The binder covers a mostly helical surface of mevalonate kinase from Lachnospiraceae, where aliphatic and aromatic side chains lie among polar and charged ones. Nothing here has been assayed: the structures and all effects on binding are model predictions.

Target sequence: MAHMERIWGARSGHSREIVENVVQYLKEYPANYQGQVDTLLELLYQAFTEYNSDETPEFRKQVDPLDETLRSLVETDEEADEYMNIVFGLCTTYERQGYIEGIKVGARLMMELMEE

Starting binder: MSFEERLRRLAEEAGDDEEMRRLLEDESSLVEAFVEEKRRGGDPDELAELFVLTILTAGQIGAKASMSRLERRFRRR

Computed backbone of the complex, before any changes:
């Protein structure tokens, strides 16, 4: 039986940890997870975000000035939070699209490799 | 040029995006491992594991690619 060390060897690192965490999440929250996701691909994305929540310094360098500007343009912090939630929602939508497309491309790749 | 070799070249072209470089290198290593295990008439359980891990890593690459494109637009330099 393959061990994770044999599969990943010394060449893997950050990717291995994220993937293993996704697998662990799916084991703890099986398909009977009520009403939280519409598709299995969205469930996979949810698992991915559960263990990969860190924002890059580059992302924060761009988002922080936007947040500061919006706060200066509105009357309350609550109003600024509302606008920033819309921005973060769009970012999440874009990331989810990329993740799902990556899964589809990966599946196609592995199908082609199986045919050799 | 093999697919895993193409992935390694893409990783080198990622420049100072260390996370993308690492993801592409990991994907290349997984593809290489899958091809070698299959060539050896490998254990079906190991093949299935490599199959799934390679696909999930491709998902991570897709997510990172989208976020990198979004971050680049924020910089607009």
């Amino acid at each position: 039986m393959a061990h994770m060390e044999r599969i990943w060897g010394a060449r893997s690192g950050h990717s291995r940890e994220i993937v293993e965490n996704v697998v662990q999440y799916l084991k703890e929250y099986p398909a009977n997870y009520q009403g939280q996701v519409d598709t299995l691909l969205e469930l996979l994305y949810q698992a991915f975000t559960e263990y990969n929540s860190d924002e890059t310094p580059e992302f924060r360098k761009q988002v922080d000035p936007l947040d500061e500007t919006l706060r200066s343009l509105v009357e309350t912090d609550e109003e600024a939070d509302e606008y920033m939630n819309i921005v973060f929602g769009l970012c999440t939508t874009y990331e989810r699209q990329g993740y799902i497309e990556g899964i589809k491309v990966g599946a196609r790749l592995m199908m082609e490799l199986m045919e050799e | 040029m093999s697919f895993e070799e193409r992935l390694r070249r893409l990783a080198e072209e990622a420049g100072d995006d260390e996370e993308m470089r690492r993801l592409l290198e990991d994907e290349s290593s997984l593809v290489e491992a899958f091809v070698e295990e299959k060539r050896r008439g490998g254990d079906p359980d190991e093949l299935a594991e490599l199959f799934v891990l390679t696909i999930l890593t491709a998902g991570q690459i897709g997510a990172k690619a989208s976020m990198s494109r979004l971050e680049r637009r924020f910089r607009r330099r």

The binder is a 77-residue miniprotein whose second and third helices make most of the contacts. Each candidate is built on and compared with the parent, the best design so far. Mutated positions are the binder's, and the residues they touch are the target's.

The first candidate combines F to L at position 34 with A to P at position 63. F34 rests on M110, L113 and M114, and A63 on F48 and Y99. The resulting complex is likely far looser than the parent's. The model cannot place this binder with confidence. Proline may disrupt the third helix, or leucine may underfill the hydrophobic patch.

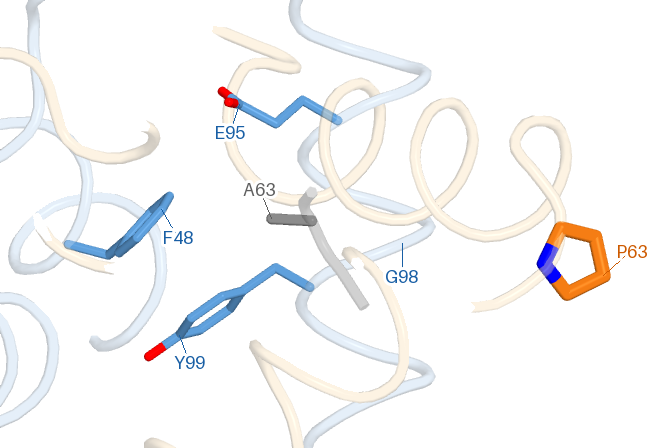
A to P at position 63, overlaid on the parent's pose near target F48 and Y99, with the old side chain gray, the new one orange and target residues blue. Here and below, any dashes link polar atoms that lie close in one sampled model; the discussion ignores those that don't recur across predictions.

Next come V to F at position 31 and I to F at position 55. V31 grazes L109 and L113, while I55 sits against I103, A107 and M110. The pair is predicted to weaken binding greatly. F31 reaches M110 and L113, but F55 loses M110. Two rigid rings may be too bulky for neighboring parts of this surface.

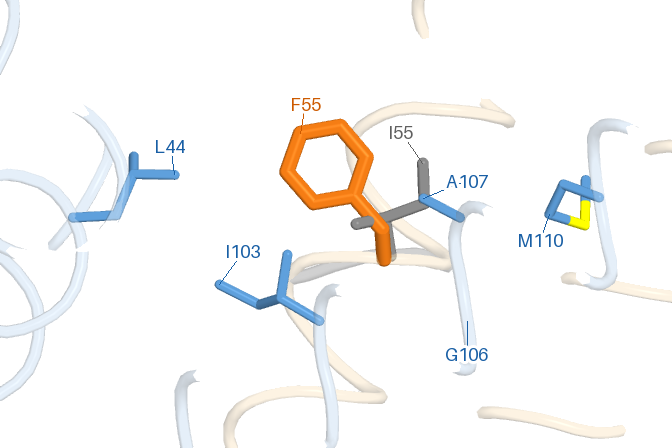
I to F at position 55, with target I103, A107 and M110.

Another candidate carries L to Y at position 30, which lies against W8, and F to A at position 51, which covers M110 and M114. The computed effect on binding is an improvement. Y30 hydrogen-bonds to S15, and A51 keeps only M110. Binder E49 gains a salt bridge to target R16, and binder L56 meets target I103. Removing a ring while adding a polar anchor may let the helices settle differently. Both mutations enter the parent.

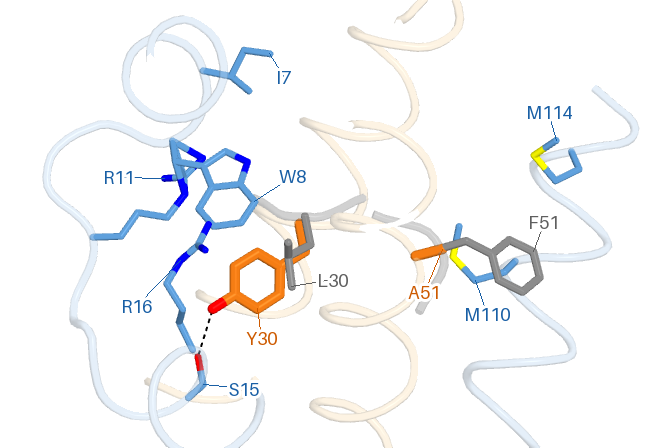
F to A at position 51 and L to Y at position 30, with target W8, S15, M110 and M114.

Y to L at position 30 replaces the S15 partner, and V to R at position 35 replaces a residue that only brushes L113. Together they render the binder less potent in the prediction. R35 lies along L113 and pairs with E116, but L30 returns to W8, and the recent contacts with target R16 and I103 disappear. Losing the tyrosine probably outweighs the new salt bridge, so the parent stands.

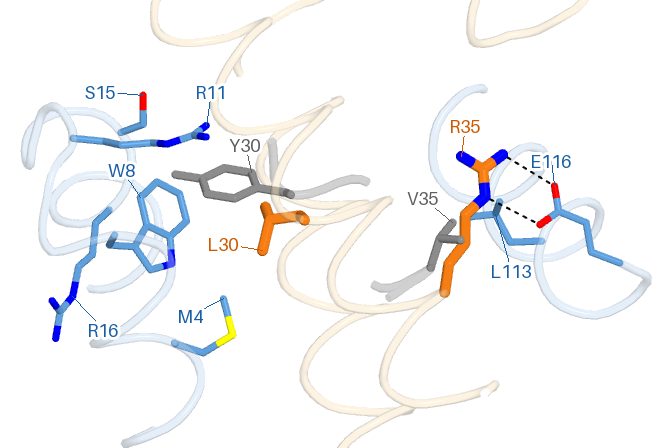
Y to L at position 30 and V to R at position 35, with target W8, S15, L113 and E116.

Consider G to T at position 59 with Q to Y at position 60. G59 skims G98, Y99, G102 and I103; Q60 bonds to the S15 backbone and touches I18 and F48. Predicted affinity falls sharply, and no reliable pose emerges. Glycine facing glycines suggests a close approach of helices with no room for threonine, though tyrosine could also obstruct it.

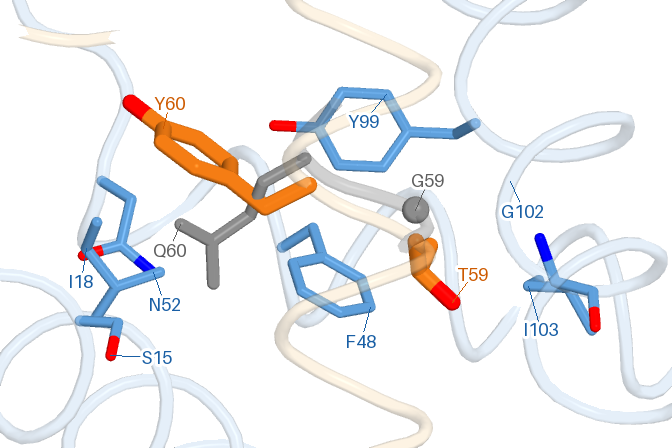
Q to Y at position 60 and G to T at position 59, with target S15, F48, Y99 and G102.

Y to R at position 30 again replaces the S15 partner, alongside T to I at position 54, which contacts M110. This complex is likely looser than the parent's. I54 keeps M110, but R30 makes only glancing contact around S15, and binder Q60 loses its bond to that residue's backbone. A flexible cation near target R16 may be a poor substitute for tyrosine.

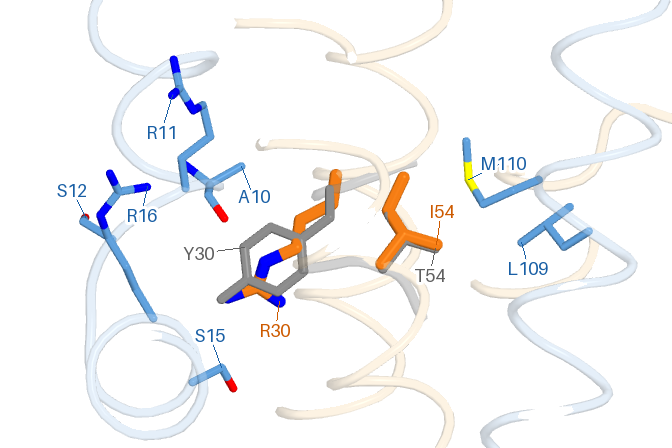
Y to R at position 30 and T to I at position 54, with target S15, R16 and M110.

S to D at position 29 alters a residue with no lasting target contact, and S to P at position 66 one that leans on Y94. The pair has essentially no predicted effect on binding. D29 stays free, while P66 touches Y94 and G98. The contacts do not explain why a helical proline is tolerated here. Neither mutation is kept.

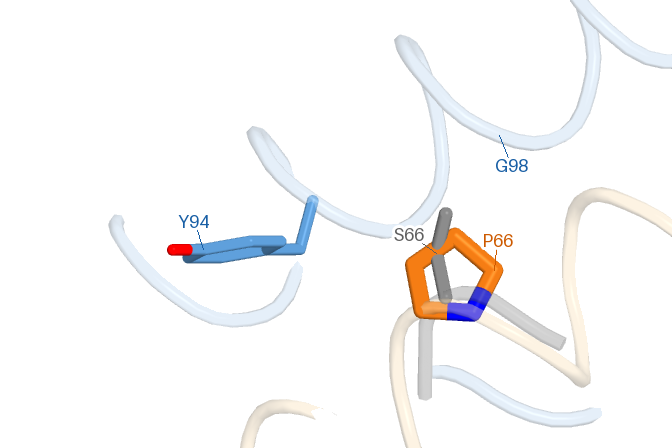
S to P at position 66, with target Y94 and G98.

V to R at position 35, at the edge of L113, now accompanies E to F at position 71, which lies against Q62. The modelled effect on binding is an improvement. R35 again meets L113 and E116, and binder K38 adds hydrogen bonds to the backbone of target L113 and M114. F71 covers F59 as well as Q62. A ring plausibly suits that partly hydrophobic spot better than a carboxylate, although neither mutation is tested alone. Both are carried forward.

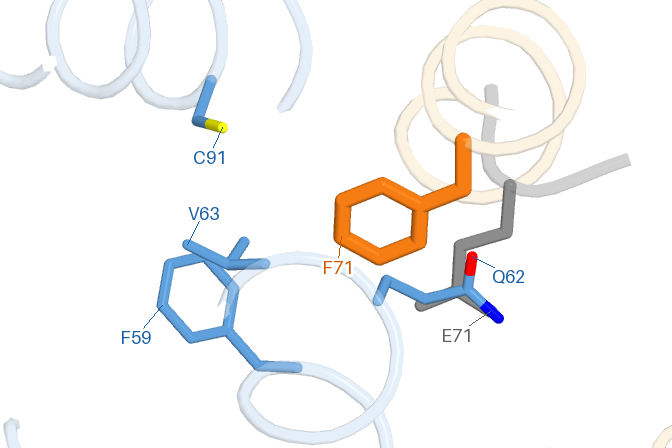
E to F at position 71, with target F59 and Q62.

R to L at position 6 removes a salt bridge partner of E112, and Y to L at position 30 a residue bonded to S15 and the R16 backbone. They render the binder less potent, by the model's estimate. The pose shifts: binder L6 lands on target L26, V37 and L40, L30 touches R11, and binder D26 leaves S15. Losing polar anchors may let the binder slide.

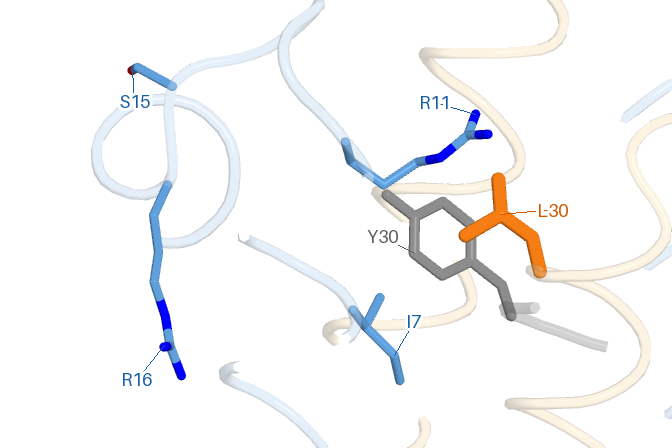
Y to L at position 30, with target R11, S15 and R16.

Consider K to R at position 38 with G to T at position 59. K38 bonds to the backbone of L113, M114 and E116, and G59 lies lightly on the stretch from G98 to I103. Computed affinity drops steeply, with no trustworthy pose. Both candidates containing T59 behave this way, which suggests crowding there.

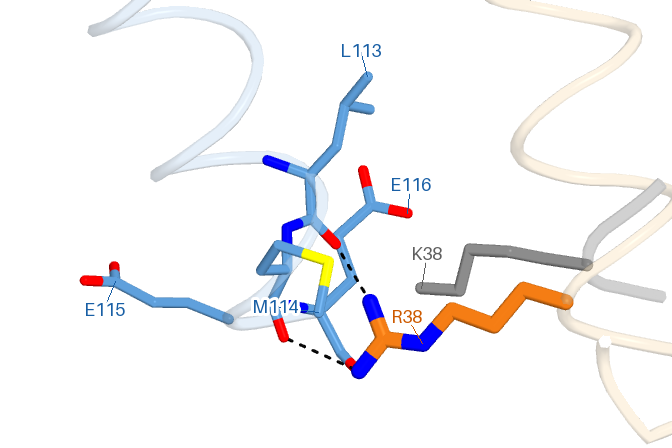
K to R at position 38, with target L113, M114 and E116.

Next are E to H at position 25, which has no regular target partner, and F to L at position 71, which covers F59 and Q62. These are expected to weaken binding. H25 remains unengaged, and L71 keeps both contacts and adds E58, but nearby binder S66 and L70 lose their links to target Y94 and L90, respectively. The ring may seat this end of the helix better than leucine does.

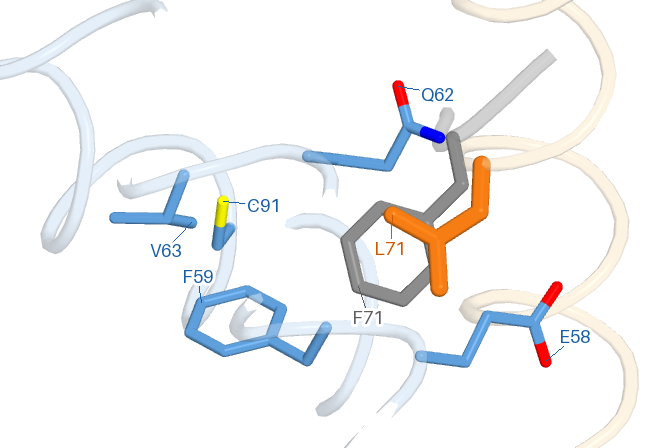
F to L at position 71, with target E58, F59 and Q62.

K to R at position 38, the residue bonded to the target's terminal backbone, returns with L to M at position 53, which touches R16 and V19. The predicted effect on binding is neutral, and the parent stays. R38 keeps the L113 bond and forms a salt bridge with E116. M53 adds W8, while binder E49 loses target R16. Since arginine is tolerated here, T59 looks the likelier cause of that earlier loss.

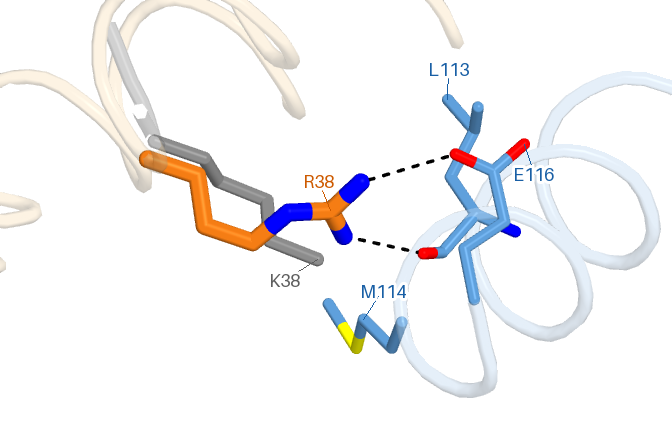
K to R at position 38, with target L113, M114 and E116.

T to I at position 54, against L109 and M110, is paired with Q to E at position 60, which bonds to the S15 backbone and touches I18. The mutations render the binder less potent in the model. I54 keeps its partners, while E60 touches I18 and F48 without the hydrogen bond. Glutamate lacks glutamine's donor group, a plausible cause, but I54 has now appeared in two candidates with weaker predicted binding.

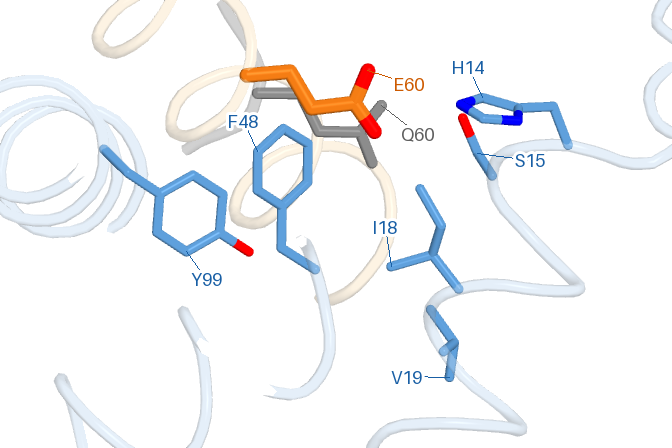
Q to E at position 60, with target S15, I18 and F48.

Consider R to V at position 6 and R to K at position 35. R6 pairs with E112; R35 pairs with E116 and lies on L113. Predicted affinity is neither raised nor lowered, so neither is adopted. V6 makes no lasting contact, and K35 keeps only L113. Both salt bridges seem dispensable, which points toward position 30 in the earlier shifted pose.

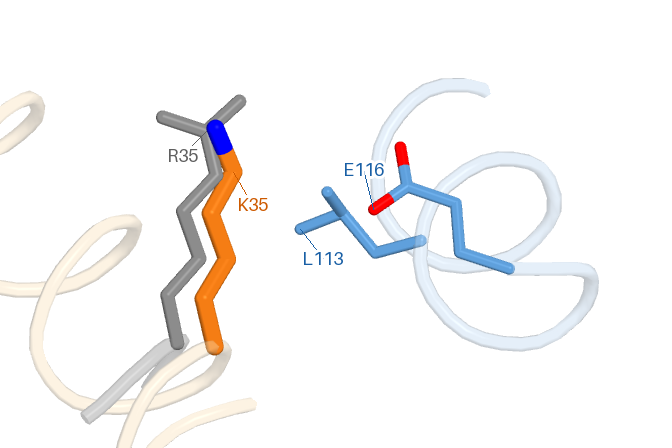
R to K at position 35, with target L113 and E116.

F to Q at position 3 replaces a ring on L109, and L to V at position 23 shortens a residue that grazes S15. The complex is likely looser than with the parent. Q3 touches R108, L109 and E112, and V23 skims H14 and S15. Binder R6 comes near the like charge of target R108, while binder Y30 and Q60 lose their bonds to S15. The first helix may gain contacts at the expense of the main interface.

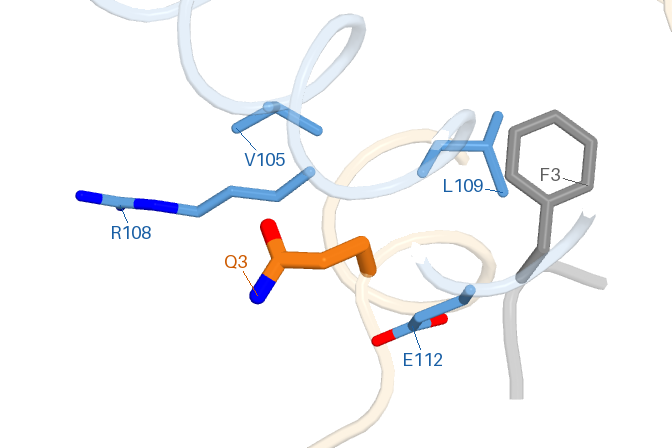
F to Q at position 3, with the parent overlaid on the new pose near target R108, L109 and E112.

Y to L at position 30, the partner of S15 and R16, is combined with A to W at position 63, which touches Y99 and shares a backbone hydrogen bond with G98. The pair weakens predicted binding severely. L30 moves to W8; W63 contacts F48, E95 and Y99 but loses the G98 bond. The drop exceeds those of the other L30 candidates, suggesting that tryptophan wedges the helices apart.

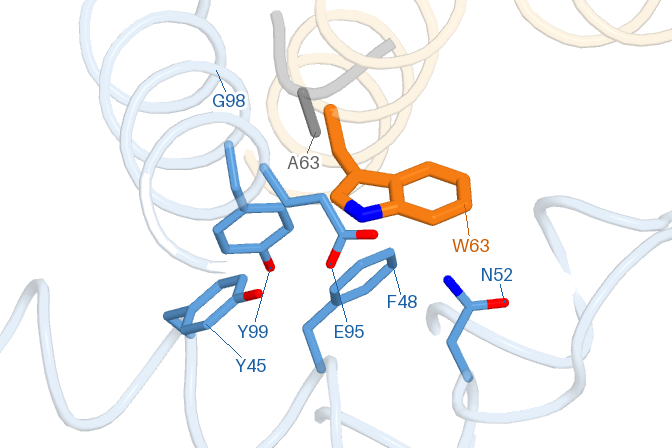
A to W at position 63, with target F48, E95, G98 and Y99.

L to Y at position 23 and D to M at position 26 both concern S15, which L23 brushes and D26 hydrogen-bonds to. Their computed effect on binding is a reduction. Y23 finds no stable partner, and M26 touches S15 without bonding. Contacts with target R16 and I103 also lapse, so aspartate may help hold this region in register.

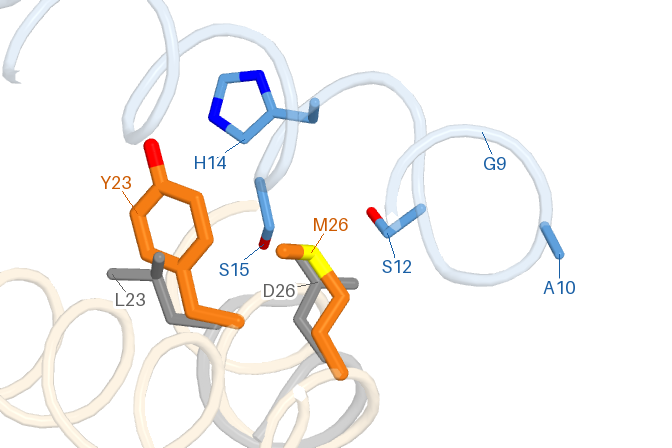
D to M at position 26 and L to Y at position 23, with target H14 and S15.

G to V at position 62 enlarges a residue that skims G98, Y99 and G102, and R to W at position 75 replaces a loop residue just reaching Q62. They render the binder neither more nor less potent in the prediction. V62 rests on G98 and G102, while W75 bonds to Q62 and covers P65 and L66. The extra contacts bring no evident gain, and the parent is retained.

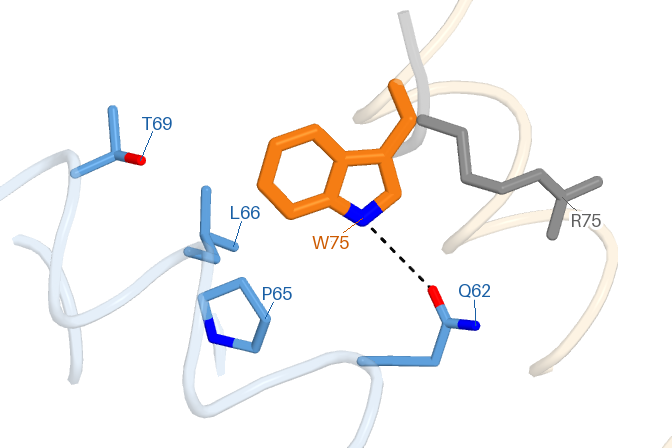
R to W at position 75, with target Q62, P65 and L66.

The best design therefore carries L to Y at position 30, V to R at position 35, F to A at position 51 and E to F at position 71. It is predicted to bind far better than the starting binder, with a confidently modelled interface.

Final binder: MSFEERLRRLAEEAGDDEEMRRLLEDESSYVEAFREEKRRGGDPDELAELAVLTILTAGQIGAKASMSRLFRRFRRR

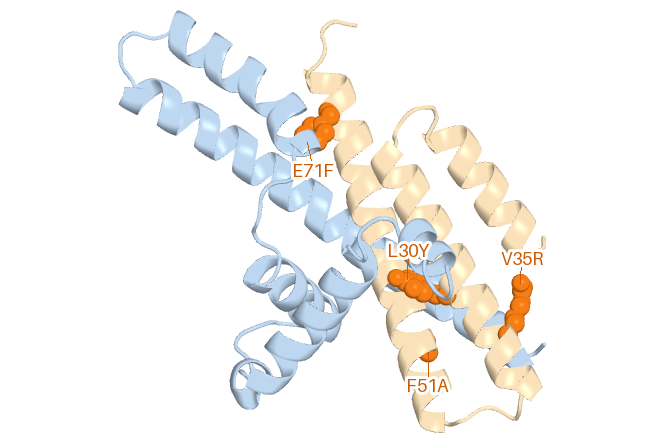
The whole final complex, with the target pale blue, the binder pale orange and side chains that differ from the start as orange spheres.

For this target, the predictions favor a close-fitting hydrophobic center with polar anchors around it, though paired mutations leave individual contributions uncertain. In the center, binder F34, A51, T54, I55 and L56 cover target I103, A107 and the patch from L109 to M114. Binder G59 and A63 are best kept small against the target's G98 to I103 stretch, although position 62 accepts valine. Farther along, an aromatic ring at binder position 71 suits target F59.

Around target S15, the predictions favor hydrogen bonding from binder D26, Y30 and Q60; every candidate that replaces one of these is predicted to bind less well. Near the target's C terminus, either lysine or arginine serves at binder positions 35 and 38. The changes to avoid are threonine at 59, proline or tryptophan at 63, rings at 31 and 55 together, and giving up the S15 hydrogen bonds for extra contacts elsewhere.